User: Here is a nanobody with its target, a response regulator receiver domain protein from Nitrobacteraceae. How does it sit?

Target: MTIDKPARTVFLVEDEAMIRMMVVDMLEELGFSVAAETGEINEAVKLAGTTDFDVAILDVNVNGKVISPVADVLKARNRPFIFATGYGTQGVPEDYRDRPALQKPFQIESLKQALDTTLRGTA

Starting nanobody: EVQLVESGGGLVQPGGSLRLSCAASGYTWAIAVIGWYRQAPGKGREFVAAINRYGRTGYADSVKGRFTISRDNSKNTVYLQMNSLRAEDTAVYYCAALLGGPNLPLYWGQGTQVTVSS

Folding the sequences together gives this model.
Amino acid sequence: MTIDKPARTVFLVEDEAMIRMMVVDMLEELGFSVAAETGEINEAVKLAGTTDFDVAILDVNVNGKVISPVADVLKARNRPFIFATGYGTQGVPEDYRDRPALQKPFQIESLKQALDTTLRGTA
Amino acid sequence: EVQLVESGGGLVQPGGSLRLSCAASGYTWAIAVIGWYRQAPGKGREFVAAINRYGRTGYADSVKGRFTISRDNSKNTVYLQMNSLRAEDTAVYYCAALLGGPNLPLYWGQGTQVTVSS
Repeated sequence: MTIDKPARTVFLVEDEAMIRMMVVDMLEELGFSVAAETGEINEAVKLAGTTDFDVAILDVNVNGKVISPVADVLKARNRPFIFATGYGTQGVPEDYRDRPALQKPFQIESLKQALDTTLRGTA
Repeated sequence: EVQLVESGGGLVQPGGSLRLSCAASGYTWAIAVIGWYRQAPGKGREFVAAINRYGRTGYADSVKGRFTISRDNSKNTVYLQMNSLRAEDTAVYYCAALLGGPNLPLYWGQGTQVTVSS
């Protein structure tokens, strides 16, 4: 008899729909499931406050709006998160510069390593 | 690199149908997601539908149940079947492709006009 763990779950915020589809595919290939996904900042704030998940991936800019309101909610809920950015750490809110960041486009191996690192402290 | 050529646009009455095609050439084996965006006059470009290399599809809420995306890998062509067209579907429709790799260039076609008018 083996003990099966539920798949770890991800909350994904990415405004470009085709990029969001590619990231979901990568996450599923890595054995994660997507608990929620959105491309809109207001919906992201709502989902960040109400959705159960193990880790979030947050684009630093969603339709020209900064991601800080979503990150603030996740911090308050003590939920781990990773930023995705188009220019290194540019656009990462100053209050969250200690959080992991992935530069878009990122490879599945970089995504795996970021998720593994982020989740190893959340037993 | 990757070139995308749309066709199938035109004038149609409300309630009518059109099928758009997007023929891809170049490094087509590298395309991870391909689909359609549209832009109405005075508005930003909005997502319509996309399909990944495994056949998984995604749709904007405004088109679910009316539009169907499909592809024919033997022709490197993606289709958008648009049914029950409405005046608000009037826009330039752009094919777009996202390559899977370390550089993630988003490629765009030149667009095809769809006009829904009585």

Advisor: All structures and binding effects here come from computation, not measurement. Numbering runs sequentially along each chain.

The binder covers a methionine-rich helix, with V33, Y37, A96, L98 and L106 gathered around target M18. Binder A50 touches target M21, N52 hydrogen-bonds to target D25, and R56 forms a salt bridge with target E28. In CDR3, P102 and L104 reach the target loop at Q107 and P105, respectively. This design is our first baseline.

User: What happens to affinity with V33I+I34P+A50M?

Advisor: Predicted affinity falls sharply. Binder V33 in CDR1 and A50 in CDR2 originally meet the target's methionines, but the variant has no reliable pose. Proline may distort the strand, or methionine may crowd the interface; the effects cannot be separated.

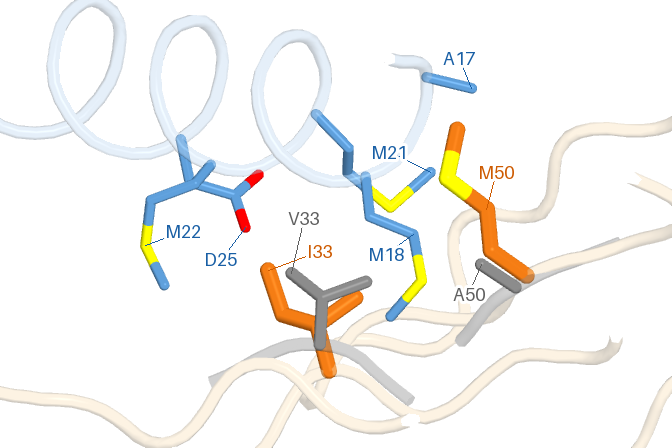
V33I and A50M near target M18, M21 and M22, with old side chains gray, new ones orange and target residues blue. Only one of the repeated predictions is pictured each time, with dashes for its possible hydrogen bonds; the text goes by what most predictions agree on, which may be fewer bonds.

User: Characterise the effect of P102T.

Advisor: Neutral: predicted binding is unaltered. Threonine only brushes target Q107, where proline rests against it. Binder N103 gains contact with target F106, perhaps compensating.

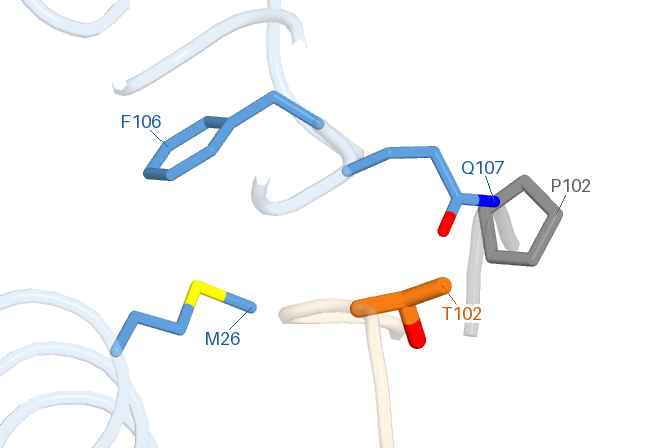
P102T near target M26, F106 and Q107, with the old binder overlaid on the new pose.

User: Could A50F boost affinity?

Advisor: No, it is predicted to reduce binding. Phenylalanine adds target M18 to alanine's contact with M21, but the ring may be too bulky here.

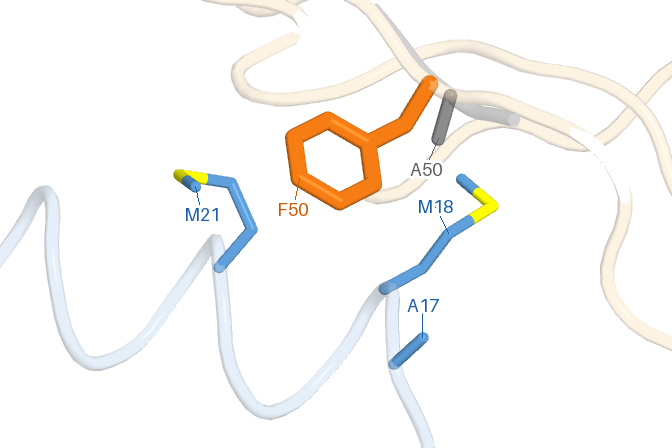
A50F beside target A17, M18 and M21.

User: Would dropping L104S from the panel mean missing a better binder?

Advisor: No, predicted binding is about the same. Leucine lies against target M22 and P105, whereas serine merely grazes P105, so those contacts seem dispensable.

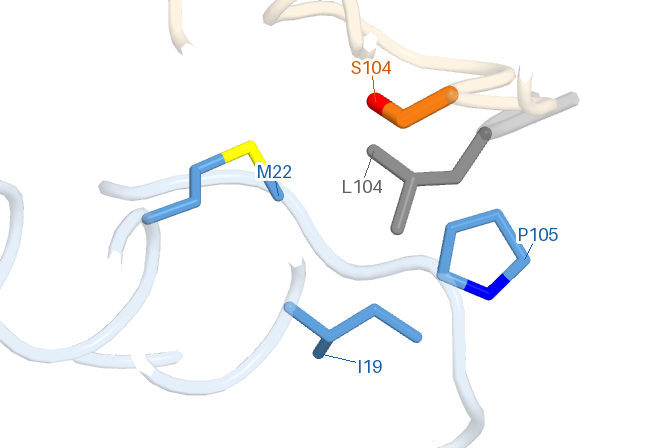
L104S near target I19, M22 and P105.

User: Predict the effect of G58D on complex formation.

Advisor: It is predicted to be unaffected. This CDR2 glycine skims target M21, while aspartate forms a salt bridge with target R20. Exposed ion pairs often barely repay the cost of shedding water, which may apply here.

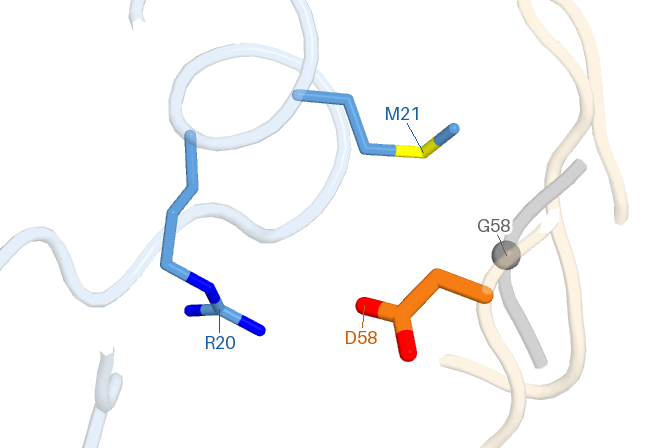
G58D beside target R20 and M21.

User: What does P102K do to affinity?

Advisor: Predicted affinity holds steady. Like threonine, lysine loosens the contact with target Q107. Binder N103 gains contacts with target I19 and F106, including a hydrogen bond to the latter's backbone, without net benefit.

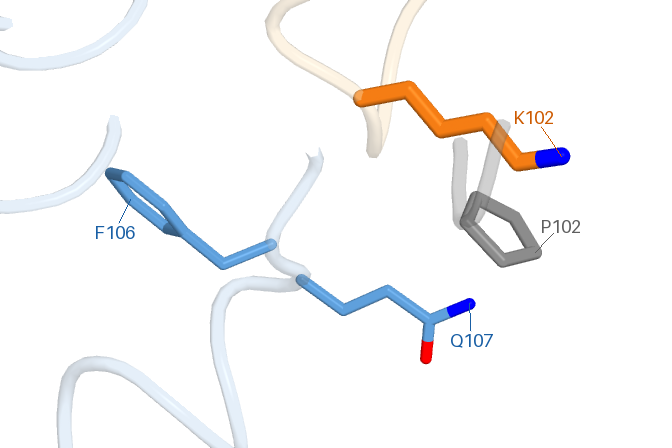
P102K near target F106 and Q107, with the old binder overlaid on the new pose.

User: How would you characterise N52Y?

Advisor: Unfavourable: predicted binding suffers. Tyrosine trades the hydrogen bond to target D25 for contact with target M22, suggesting that the small polar partner is worth more.

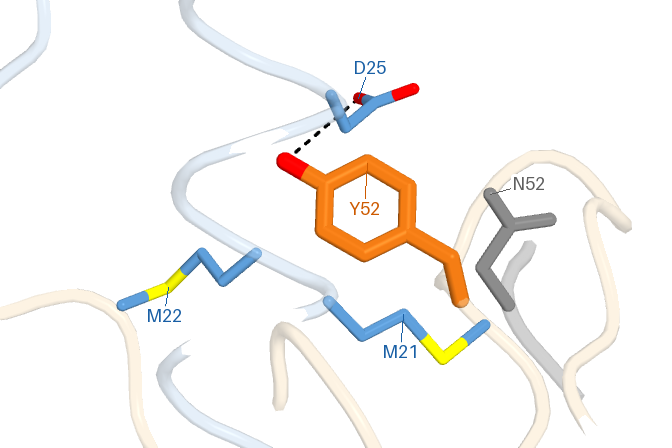
N52Y beside target M21, M22 and D25.

User: Could A96M strengthen binding?

Advisor: No, it is predicted to weaken binding greatly. Both residues touch target M18 from the base of CDR3. Methionine finds no new partner and probably crowds the space M18 occupies.

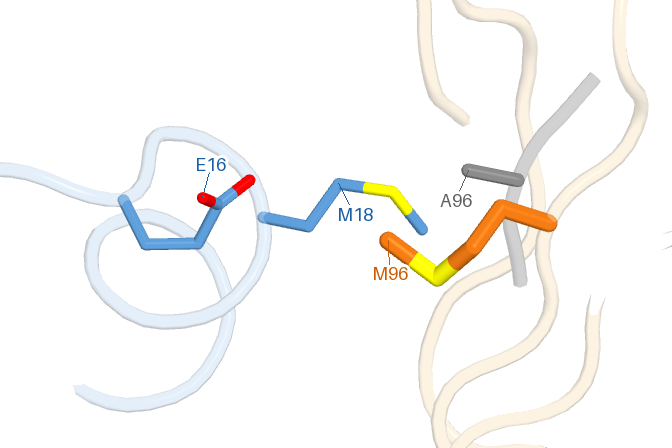
A96M beside target E16 and M18.

User: Would skipping R56K+L98E+G101P mean missing a better binder?

Advisor: No, predicted binding declines. Lysine keeps the salt bridge to target E28, and proline meets target P105 more closely than glycine. Glutamate inherits leucine's place against target M18, I19 and M22. A charge on that hydrophobic patch is a plausible cause, though it is not isolated.

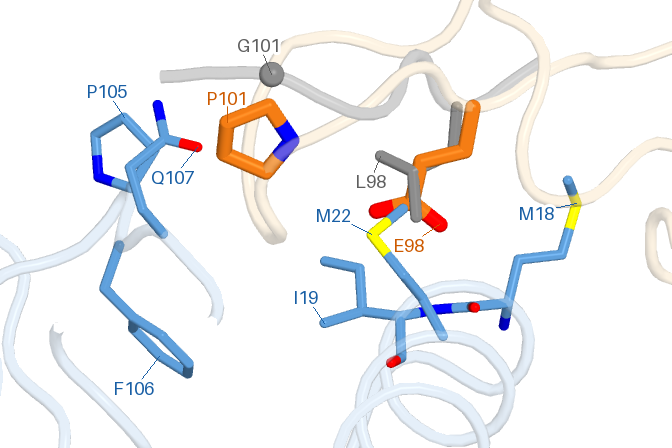
L98E and G101P near target M18, I19, M22 and P105.

User: What do you predict for G101L?

Advisor: Complex formation is predicted to be favoured. Glycine hardly reaches target P105, while leucine settles against target Q107, probably giving CDR3 a better hold on that loop. This variant becomes the baseline.

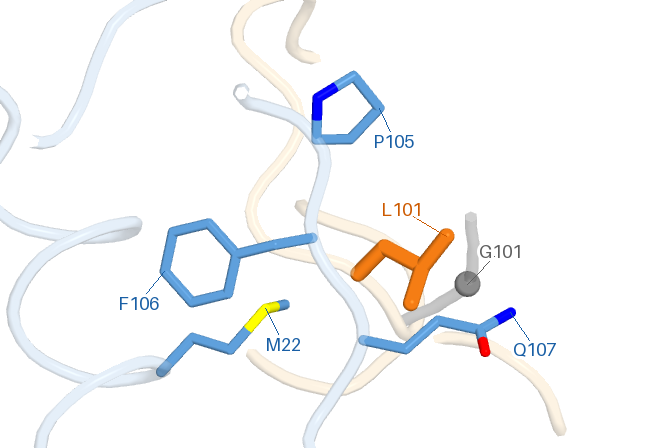
G101L near target P105, F106 and Q107.

User: What happens to affinity with A32D?

Advisor: Predicted affinity holds steady, so the baseline stays. In CDR1, aspartate makes fuller contact with target M22 than alanine does, and binder A50 and N103 pick up target M18 and I19, respectively, to no evident advantage.

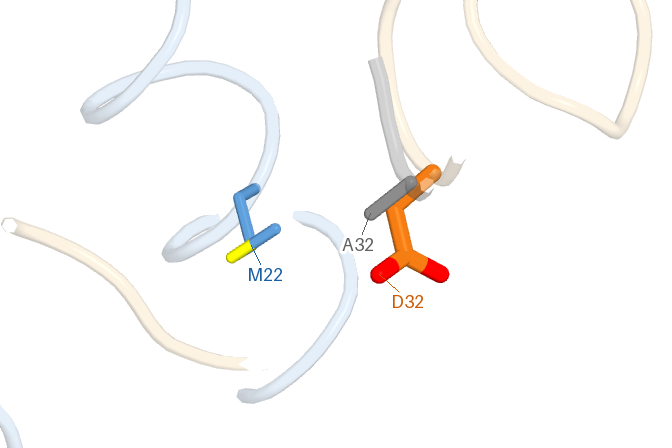
A32D beside target M22.

User: Characterise L104G.

Advisor: Neutral: predicted binding is unchanged. In this baseline the leucine has no persistent target contact, and neither does glycine, consistent with the tolerance for serine.

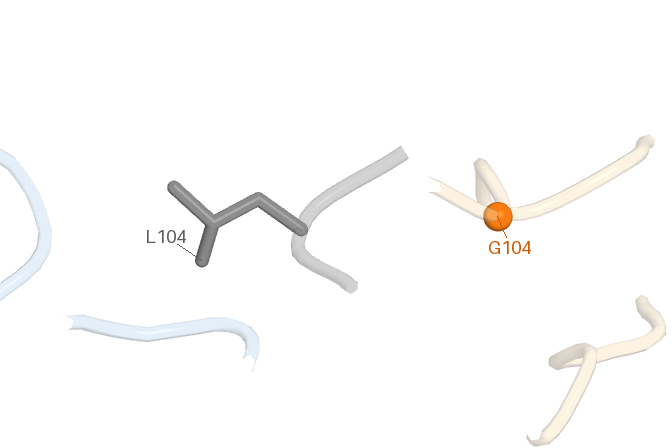
L104G with the old binder overlaid on the new pose and no target residue near enough to draw.

User: Could V33I+Y54H+L106F boost affinity?

Advisor: Yes, binding is predicted to improve, and all three enter the baseline. Isoleucine keeps valine's contacts with target M18, M21 and M22, while histidine loses tyrosine's faint touch on target E29. Binder F106 lies against target E16, M18 and I19, where leucine only skims the first two. Fuller enclosure of M18 may explain the gain, but no substitution can take sole credit.

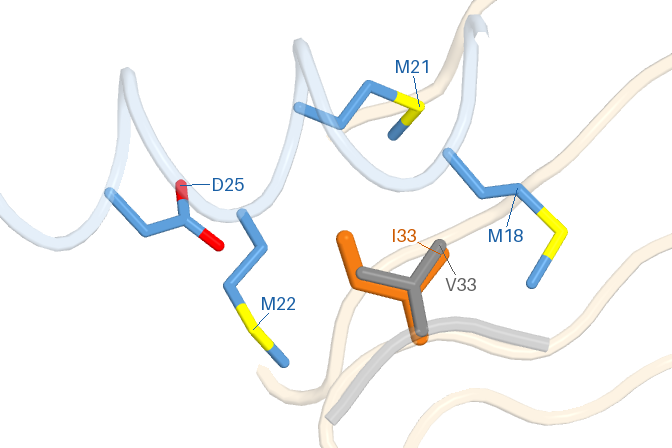
V33I beside target M18, M21, M22 and D25.

User: If I leave out A32D on this new baseline, do I miss a better binder?

Advisor: Yes, keep it; it is predicted to bind better and joins the baseline. Aspartate again closes on target M22, and binder N103 gains target I19. Similar changes accompany the earlier neutral result, so the contacts do not explain the difference.

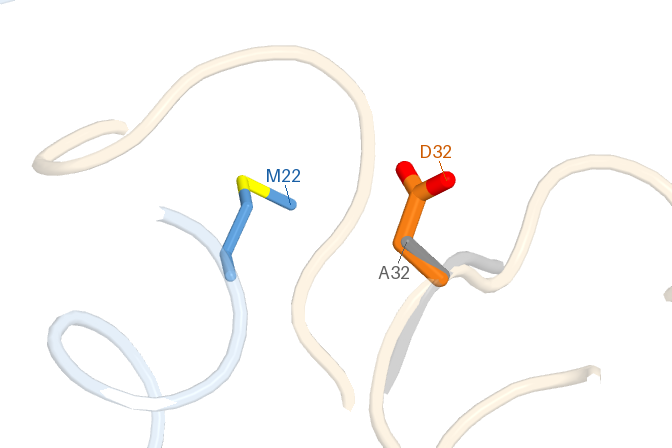
A32D next to target M22.

User: Predict the outcome of L98Y+L99I+F106Y.

Advisor: Complex formation is predicted to be strongly disfavoured. Binder Y98 loses target M18, I99 loses a light touch on target M22, and Y106 gives up target E16 and I19. Binder Y37, N103 and L104 also shed contacts. The tyrosines may fit this hydrophobic cluster poorly, though individual blame is uncertain.

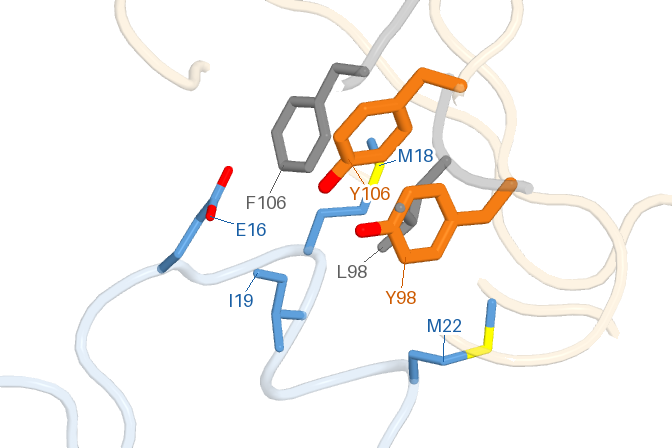
Binder F106Y and L98Y near target E16, M18, I19 and M22.

User: What happens to affinity with L101E?

Advisor: Predicted affinity falls. Leucine rests on target P105 and Q107, whereas glutamate has no lasting partner. Binder P102 also loses target M22, V23 and M26, suggesting that leucine helps seat the loop.

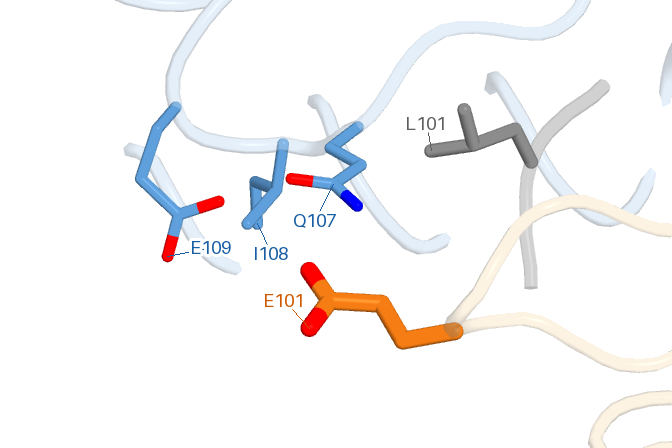
L101E near target Q107, I108 and E109, with the old binder overlaid on the new pose.

User: Characterise A97F+P102T+N103L.

Advisor: Unfavourable: predicted binding suffers. Binder position 97 still only grazes target M18. L103 spreads from target I19 onto M22, V23, M26 and F106, ground that baseline P102 covers and threonine holds only loosely. Binder L101 loses both its partners, which may outweigh the new contacts; no single substitution is isolated.

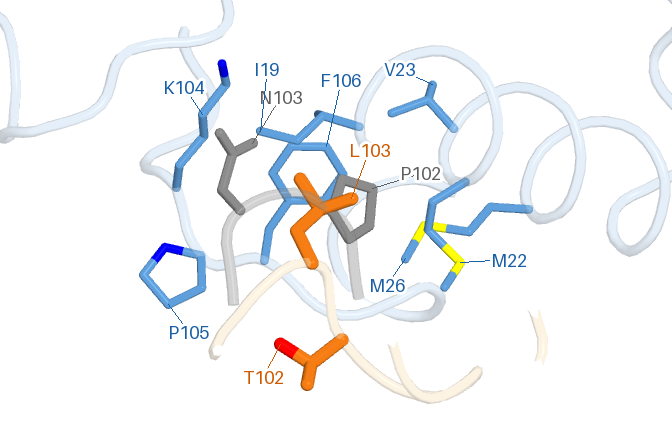
N103L and P102T near target I19, M22, M26 and F106, with the old binder overlaid on the new pose.

User: Could A50V+L101N+N103R improve binding?

Advisor: No, it is predicted to reduce binding greatly. Valine keeps alanine's contacts with target M18 and M21, but N101 leaves target P105 and Q107, and R103 abandons target I19 and K104. Binder D32 also loses target M22. A loosened CDR3 and crowding at position 50 could both contribute.

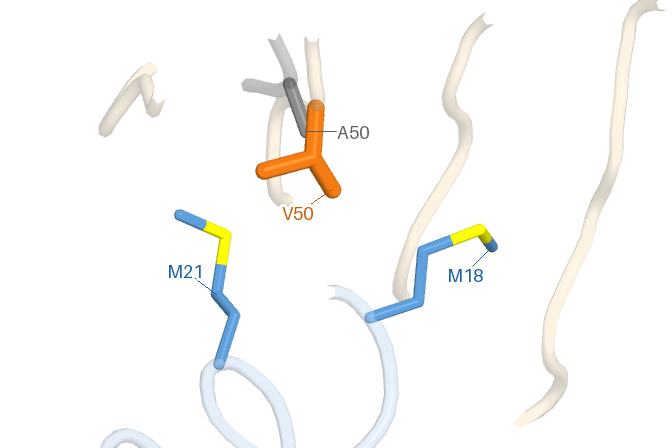
A50V beside target M18 and M21.

User: Which design comes out best?

Advisor: The one carrying A32D+V33I+Y54H+G101L+L106F. It is predicted to bind far better than the start, with a confidently modelled interface.

Final nanobody: EVQLVESGGGLVQPGGSLRLSCAASGYTWAIDIIGWYRQAPGKGREFVAAINRHGRTGYADSVKGRFTISRDNSKNTVYLQMNSLRAEDTAVYYCAALLGLPNLPFYWGQGTQVTVSS

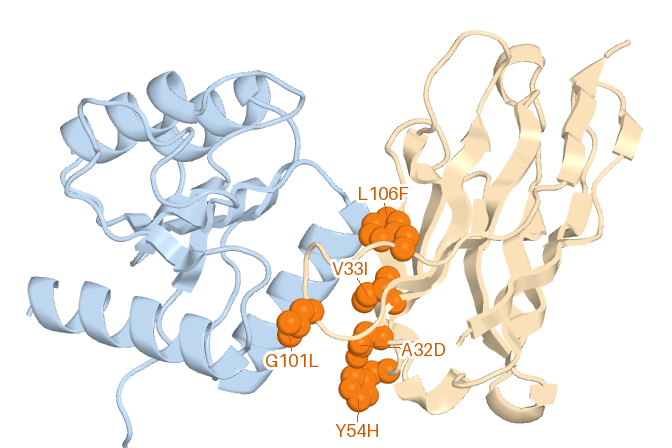
The final complex, with the target pale blue, the binder pale orange and side chains that differ from the start as orange spheres.

User: What does this target want from a binder?

Advisor: The predictions favour close hydrophobic contact around target M18, I19, M21 and M22, supplied by binder I33, L98 and F106, with framework Y37 and F47 alongside. They favour small alanines at binder positions 50 and 96, and leucine at 101 against target P105 and Q107.

At the polar edge, they favour binder N52 hydrogen-bonding to target D25, which R56 also pairs with in the final model. Binder D32 helps only in the later background. Position 104 is tolerant, as is 102 in the starting design.

They argue against bulk at binder positions 50, 52 and 96 and glutamate at 101. Less certainly, because the evidence comes from combined substitutions, they discourage proline at 34, glutamate at 98 and tyrosine at 98 or 106.